The target is NrdH-redoxin from Micrococcales.

Target sequence: MWSGRRGRHTSWARAQELLGSGHAVVLWKPGCFYCERLMLQIGKDARVTWVNVWRDDAAQTRVRALNGGDELTPTVLIGEEALRNPSARELRNRLGSAEPGRAERPAQS

Starting minibinder: QELKELRKKFNEIMMELYYRAAKKGNRELADFIEEFIEEAADEWEYKNVRFTEEQLEGFRDFVALLFEKLQ

Co-folded model of the target and the binder:
């Protein structure tokens, strides 16, 4: 498996297994500037996994199905929701469960 | 042809930002930019990507973030 940038990159098949435990899957494509911005801001967050829709046919089919036929990226899957082009803050808020560190760095804001 | 020139301009901007990050010793950022340049250029050509107005706005936002991290 290559390591093009920081963070976990997997196939769609593998990423599907990670959904449902507070894990987010980002459907993205290289050179999509909103995707690149999000990746830069999210960094190596272990709760986030990236799937390149241009190198995974199943992921490409999925992102198009989620967006009415359009290949809109980034599309973030978390729980049973699909977020279109969320900000890093929005994504982190959704990833935050009952993290109690409110005074310093709350995972929820 | 116009698409090829736009890709070239993007690459030139990213190379400049790469050099600035490397000069400042921000190796994490320099590595990110270098890998972006290498990966994105290949995918743009392989997929024959056209850039929408929304994507061009995204580029400006991405560059702005990179400048912020260079401070």

All structures and all gains or losses in binding described here are computed predictions that no experiment has checked.

Round 1 changes the binder's Phe32 to Ser and Phe62 to Tyr. Phe32, in helix 2, lies against the target's Arg5, Met39 and Leu40, while Phe62, in helix 3, meets the target's Phe33, Glu36 and Arg37. The pair is expected to reduce affinity greatly, and the starting design remains the template, the best design so far and the basis for the next round. No reliable complex emerges. Serine probably leaves a nonpolar surface uncovered, and tyrosine adds a hydroxyl that may lack a partner.

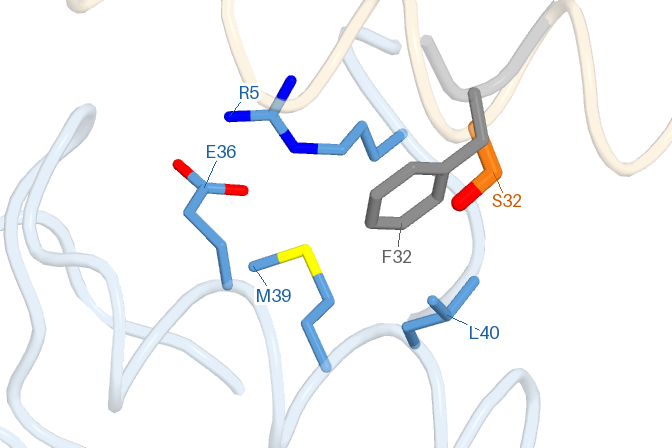
Phe32 to Ser, overlaid on the earlier pose near the target's Arg5, Met39 and Leu40, with the old side chain gray, the new one orange and target residues blue. Each close-up shows one of several predicted models, with close polar atoms joined by dashes; some don't hold up in repeat predictions, and the text doesn't count them.

Round 2 takes Glu35 to Leu and Phe36 to His, both in helix 2. Glu35 rests on the target's Gly4 and Arg5 and hydrogen-bonds with the latter; Phe36 contacts the target's Phe33 and Glu36. Predicted binding is much weaker, and the binder cannot be placed with confidence. The substitutions may mismatch both sites, since leucine's side chain cannot hydrogen-bond and histidine is a more polar neighbor for an aromatic ring.

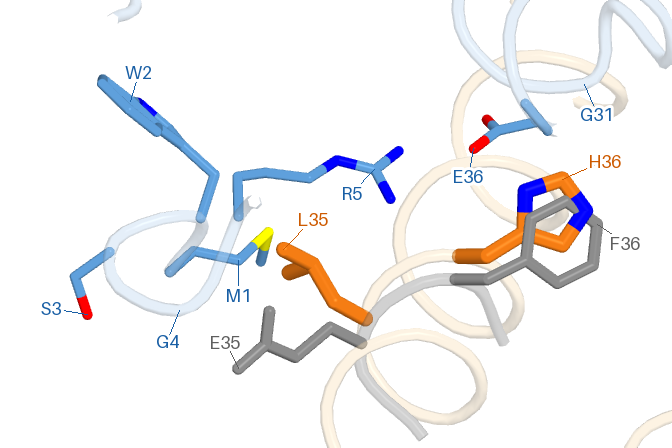
Glu35 to Leu and Phe36 to His, with the target's Gly4, Arg5, Gly31 and Glu36.

In round 3, Glu43 goes to Leu and Lys69 to Val. Glu43, in helix 2, touches the target's Pro30 and Trp54 and forms a salt bridge with its Arg55. Lys69, in helix 3, leans on the target's Leu40. The variant scores far below the template, with no dependable binding geometry. Leucine cannot keep the salt bridge, and β-branched valine suits a helix poorly; either could contribute.

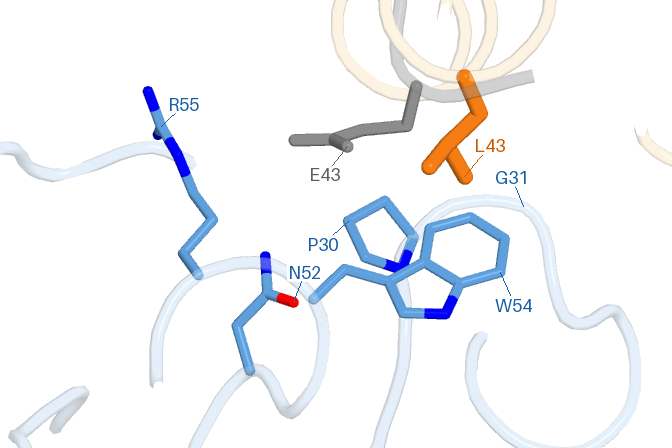
Glu43 to Leu, overlaid on the earlier pose beside the target's Pro30, Trp54 and Arg55.

Round 4 enlarges two binder rings, Phe36 to Trp and Phe62 to Trp. Both originally contact the target's Phe33 and Glu36, and Phe62 also reaches Arg37. This is predicted to be highly damaging. The pose is uncertain, but two indoles plausibly crowd a surface that the phenyl rings already cover.

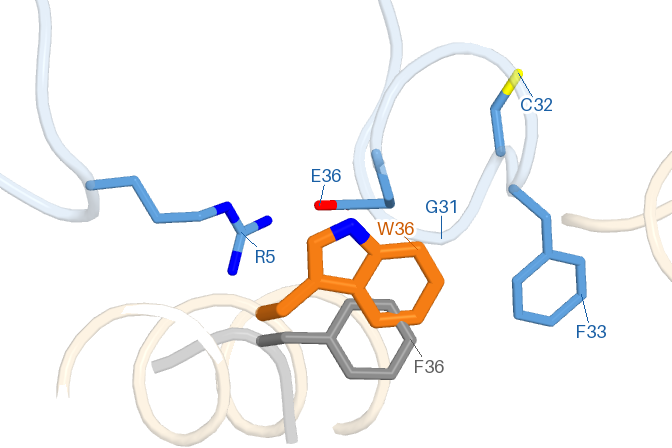
Phe36 to Trp, overlaid on the earlier pose near the target's Gly31, Phe33 and Glu36.

Round 5 alters helix 3, with Glu54 to Pro and Asp61 to Asn. Glu54 only grazes the target's Tyr34, whereas Asp61 makes a salt bridge with the target's Arg37. The variant is predicted to bind far more weakly, and its placement is unresolved. Asparagine keeps aspartate's shape but drops its charge, so the lost ion pair is a reasonable suspect, although proline may also disturb the backbone.

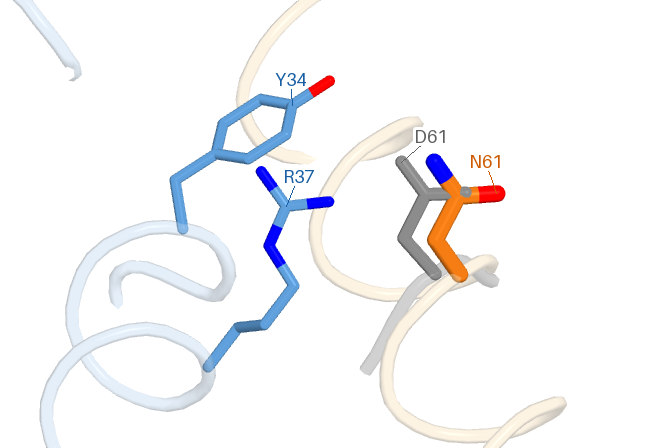
Asp61 to Asn, overlaid on the earlier pose with the target's Tyr34 and Arg37.

Round 6 combines Leu29 to Gln with Phe36 to Thr in helix 2. Leu29 has only a glancing contact with the target's Leu40, while Phe36 sits against the target's Phe33 and Glu36. Affinity is expected to fall sharply, and no convincing complex is found. Threonine is probably too small and polar to stand in for the ring.

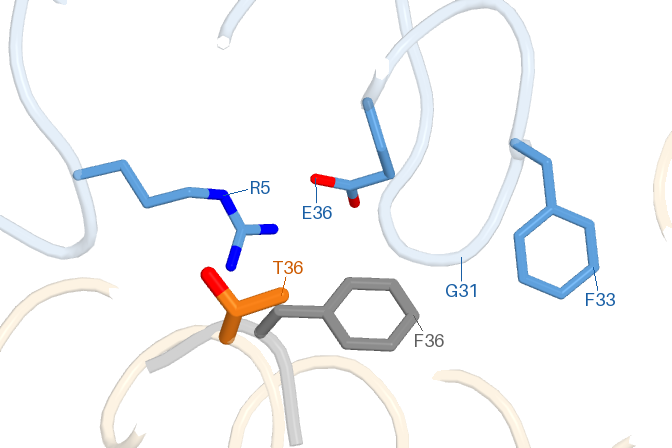
Phe36 to Thr, overlaid on the earlier pose beside the target's Phe33 and Glu36.

The substitutions in round 7 are Ala40 to Leu and Lys47 to Val. Ala40, in helix 2, brushes the target's Pro30 and Gly31, and Lys47, in the following loop, lies along the target's Trp54. The design scores well below the template and has no trustworthy pose. Leucine may be too bulky so near the target's backbone, and valine may be too short to reach the tryptophan.

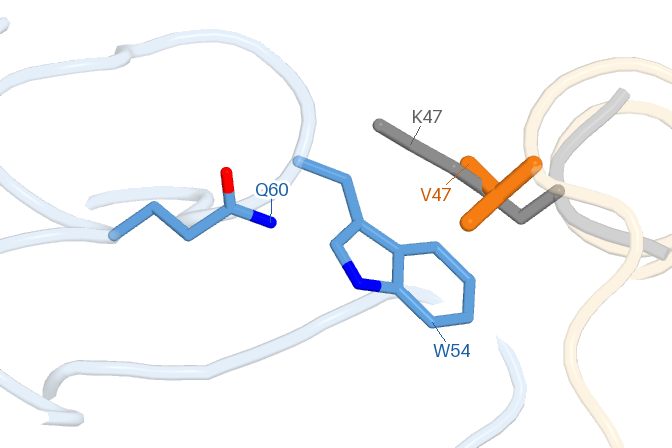
Lys47 to Val, overlaid on the earlier pose near the target's Trp54 and Gln60.

Round 8 changes Phe32 to Thr and Phe36 to Asn. One helical turn apart, these rings together cover the target's Arg5, Phe33, Glu36, Met39 and Leu40. Predicted binding is far weaker, with no settled arrangement of the two proteins. Small polar side chains presumably bury much less of this stretch of the target.

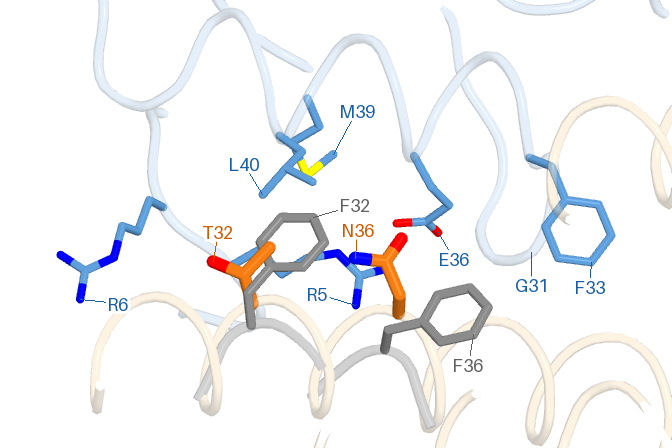
Phe32 to Thr and Phe36 to Asn, overlaid on the earlier pose with the target's Arg5, Phe33, Met39 and Leu40.

Round 9 brings Glu39 to Leu and Gly58 to Thr. Glu39, in helix 2, pairs with the target's Arg5 and touches its Pro30. Gly58, in helix 3, just skims the target's Phe33 and Tyr34. The combination is predicted to be very damaging and yields no credible pose. Leucine forfeits the salt bridge, while branched threonine may be an awkward fit so close to two rings.

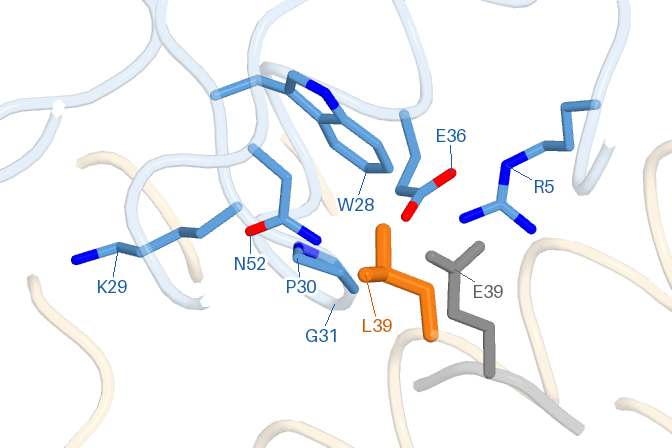
Glu39 to Leu, overlaid on the earlier pose near the target's Arg5, Trp28 and Pro30.

In round 10, Glu39 goes to Asn and Phe62 to Met. The former contacts the target's Arg5 and Pro30, the latter its Phe33, Glu36 and Arg37. The variant is predicted to bind more weakly. The binder shifts: Asn39 touches Arg5 and hydrogen-bonds to the backbone of the target's Gly4, and Met62 retains only Glu36. The binder's Phe10 and Phe36 also lose the target's Phe33, and its Glu43 loses Trp54. New salt bridges to the target's Lys44 and Arg6 apparently do not make up for the lost aromatic packing and the lost ion pair at position 39.

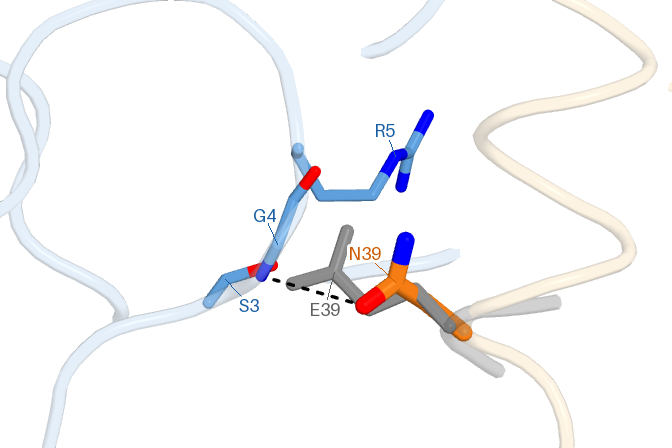
Glu39 to Asn beside the target's Ser3, Gly4 and Arg5, with the old binder overlaid on the new pose.

Round 11 pairs Glu35 to Leu with Phe51 to Asn. Glu35 hydrogen-bonds with the target's Arg5, and Phe51 reaches from the binder's loop to the target's Phe33. The pair is expected to reduce affinity substantially, leaving the pose in doubt. As in round 2, the likely costs are a polar contact with the target's N-terminal loop and one of the rings around Phe33.

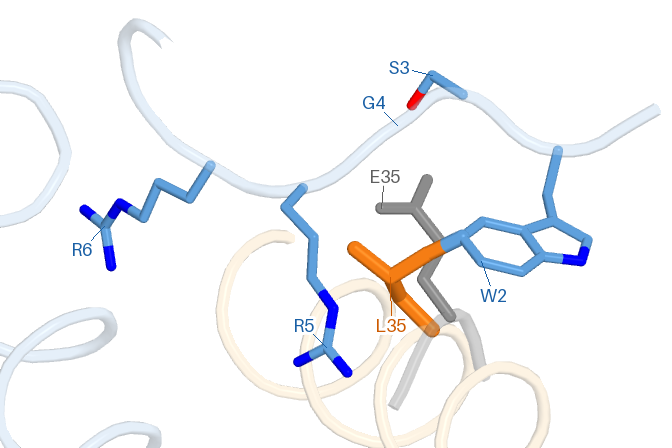
Glu35 to Leu, with the target's Ser3, Gly4, Arg5 and Arg6.

Round 12 shortens two binder acids, Glu35 to Asp and Glu54 to Asp. Glu35 lies against the target's Gly4 and Arg5, and Glu54 sits at the edge of its Tyr34. This is expected to enhance affinity, and the variant becomes the template. Asp35 still touches Arg5, though without the earlier hydrogen bonds, and Asp54 lightly contacts Tyr34 and the target's Ser109. Elsewhere the binder's Glu28 gains a salt bridge to the target's Lys44, and its Leu65 loses Arg37. Keeping both negative charges probably suits this arginine-rich target, but the contacts do not clearly explain the gain.

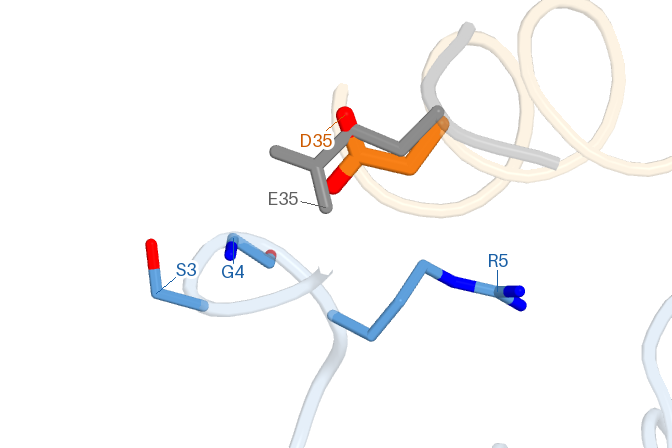
Glu35 to Asp, with the target's Ser3, Gly4 and Arg5.

Round 13, built on the Asp35 and Asp54 template, changes Glu39 to His and Lys69 to Glu. Glu39 holds the salt bridge to the target's Arg5, and Lys69 touches the target's Leu40. The variant scores far below the template. In a shifted pose, His39 keeps only the target's Pro30, while Glu69 pairs with its Arg6. The binder's Trp44 loses its packing and hydrogen bond at the target's Gly31, and Glu43 leaves Trp54. Losing the anchor at Arg5 may have loosened this end of helix 2.

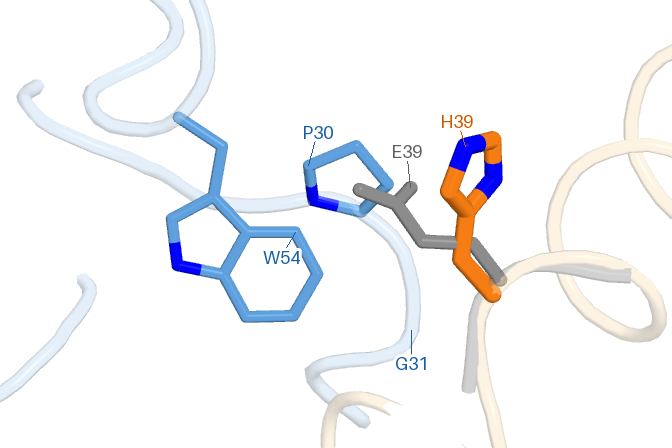
Glu39 to His near the target's Pro30, Gly31 and Trp54, with the old binder overlaid on the new pose.

Round 14 takes Glu39 to Tyr and Phe59 to Leu. Glu39 meets the target's Arg5 and Pro30, and Phe59, in helix 3, contacts the target's Phe33. The design is predicted to bind much more weakly and cannot be reliably positioned. Tyrosine offers the arginine no negative charge, and leucine, though hydrophobic, may fit Phe33 less well than a flat ring.

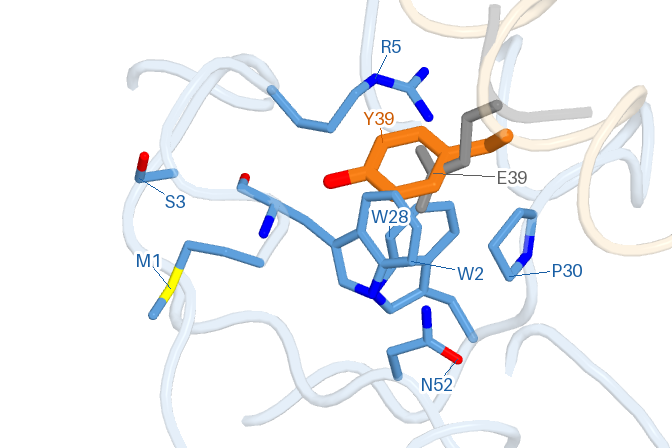
Glu39 to Tyr, overlaid on the earlier pose with the target's Arg5, Trp28 and Pro30.

Round 15 reverses the charge opposite the target's Arg5, with Glu39 to Arg, and adds Leu65 to Ala. Leu65, in helix 3, covers the target's Leu40 and Gln41. Predicted binding is considerably weaker. The pose moves, with Arg39 lying on the target's Trp28 and Pro30 and pairing with its Glu36, while Ala65 makes only faint contacts. The binder's Asp35 loses Arg5, and Trp44 loses its hydrogen bond to Gly31. The new salt bridge seems a poor exchange for the original one and the leucine's packing.

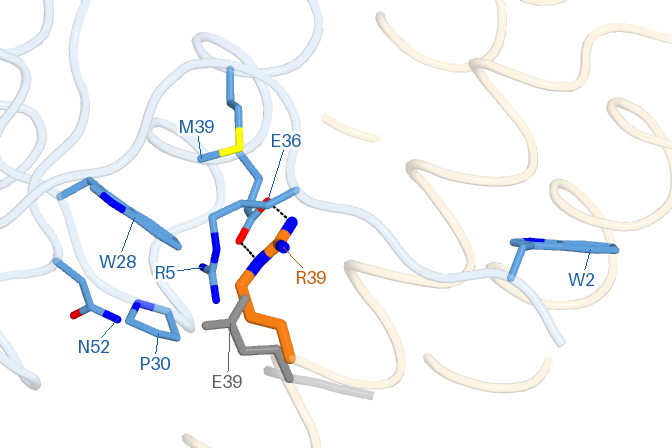
Glu39 to Arg, with the target's Arg5, Trp28, Pro30 and Glu36.

Round 16 makes two binder lysines acidic, Lys47 to Glu and Lys69 to Glu. They lie against the target's Trp54 and Leu40, respectively. The change is predicted to be severely damaging, and no clear pose results. Lysine's long, positively tipped chain can suit a tryptophan face, so glutamate may be a poor replacement at position 47, although this round cannot separate the two effects.

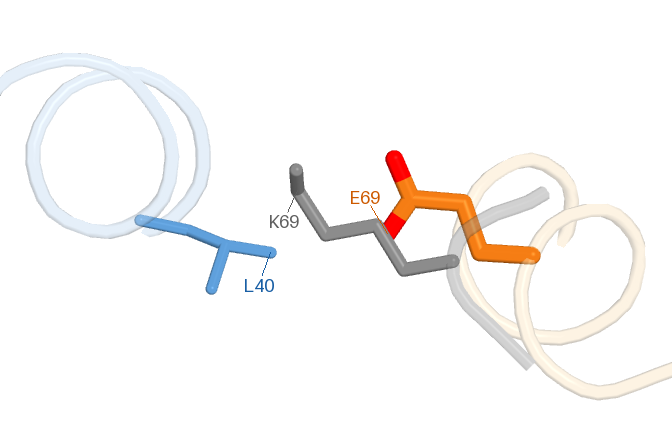
Lys69 to Glu, overlaid on the earlier pose beside the target's Leu40.

Round 17 changes Phe10 to Ile in helix 1 and Phe59 to Pro in helix 3. Both rings contact the target's Phe33. Affinity is expected to drop steeply, with no well-defined complex. The pocket around Phe33 probably loses part of its lining, and a proline within helix 3 may distort the fold itself.

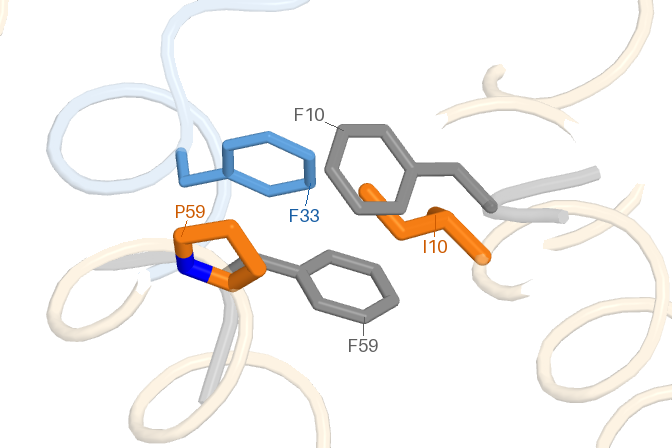
Phe10 to Ile and Phe59 to Pro, with the target's Phe33.

Round 18 combines Gly58 to Ala with Lys69 to Glu. Gly58 scarcely reaches the target's Phe33 and Tyr34, and Lys69 rests on its Leu40. The variant is predicted to bind more tightly and becomes the template. Ala58 now sits against both rings, and Glu69 forms a salt bridge with the target's Arg6, which the binder's Glu28 releases. Asp35 trades its Arg5 contact for a hydrogen bond to the backbone of the target's Gly4. A methyl group plausibly fills a small gap and steadies the helix. Glu69 also appeared in rounds 13 and 16, so its value may depend on the accompanying substitution, and neither change can take sole credit.

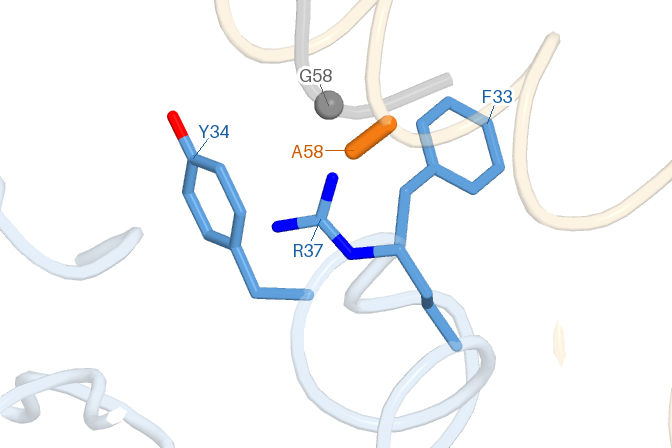
Gly58 to Ala, with the target's Phe33, Tyr34 and Arg37.

This design is the best overall. It carries Glu35 to Asp, Glu54 to Asp, Gly58 to Ala and Lys69 to Glu, has a confidently modelled interface, and is predicted to bind far more tightly than the starting design.

Final sequence: QELKELRKKFNEIMMELYYRAAKKGNRELADFIEDFIEEAADEWEYKNVRFTEDQLEAFRDFVALLFEELQ

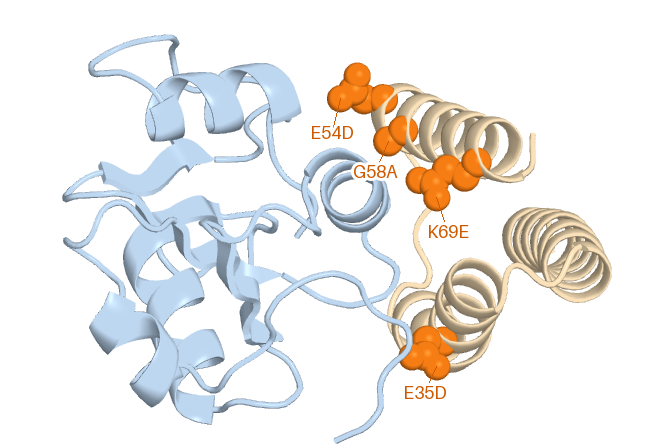
The final complex, with the target pale blue, the binder pale orange and the side chains that differ from the start as orange spheres.

For this target, the predictions favor a nonpolar center bordered by acids. The binder's Phe10, Phe36, Trp44, Phe51 and Phe59 surround the target's Phe33, with little Ala58 fitting against Phe33 and Tyr34. The binder's Phe32, Phe62, Leu65 and Leu66 cover the target's Leu40. Around them, the binder's Glu39 pairs with the target's Arg5, Asp61 with Arg37, Glu28 with Lys44 and Glu69 with Arg6. The short acids Asp35 and Asp54 hydrogen-bond to the target's N-terminal loop and Tyr34, respectively, while the binder's Glu43 lies against the target's Trp54.

The predictions argue against shrinking, enlarging or adding polarity to the central phenylalanines, and against removing the negative charge at binder position 35, 39, 43 or 61. Replacing Lys47, placing proline in helix 3 and putting a branched side chain at position 58 also accompany weaker predicted binding. Because substitutions always came in pairs, the advice is firmest where several different replacements agree, as at the binder's Phe36, Glu39 and Phe62.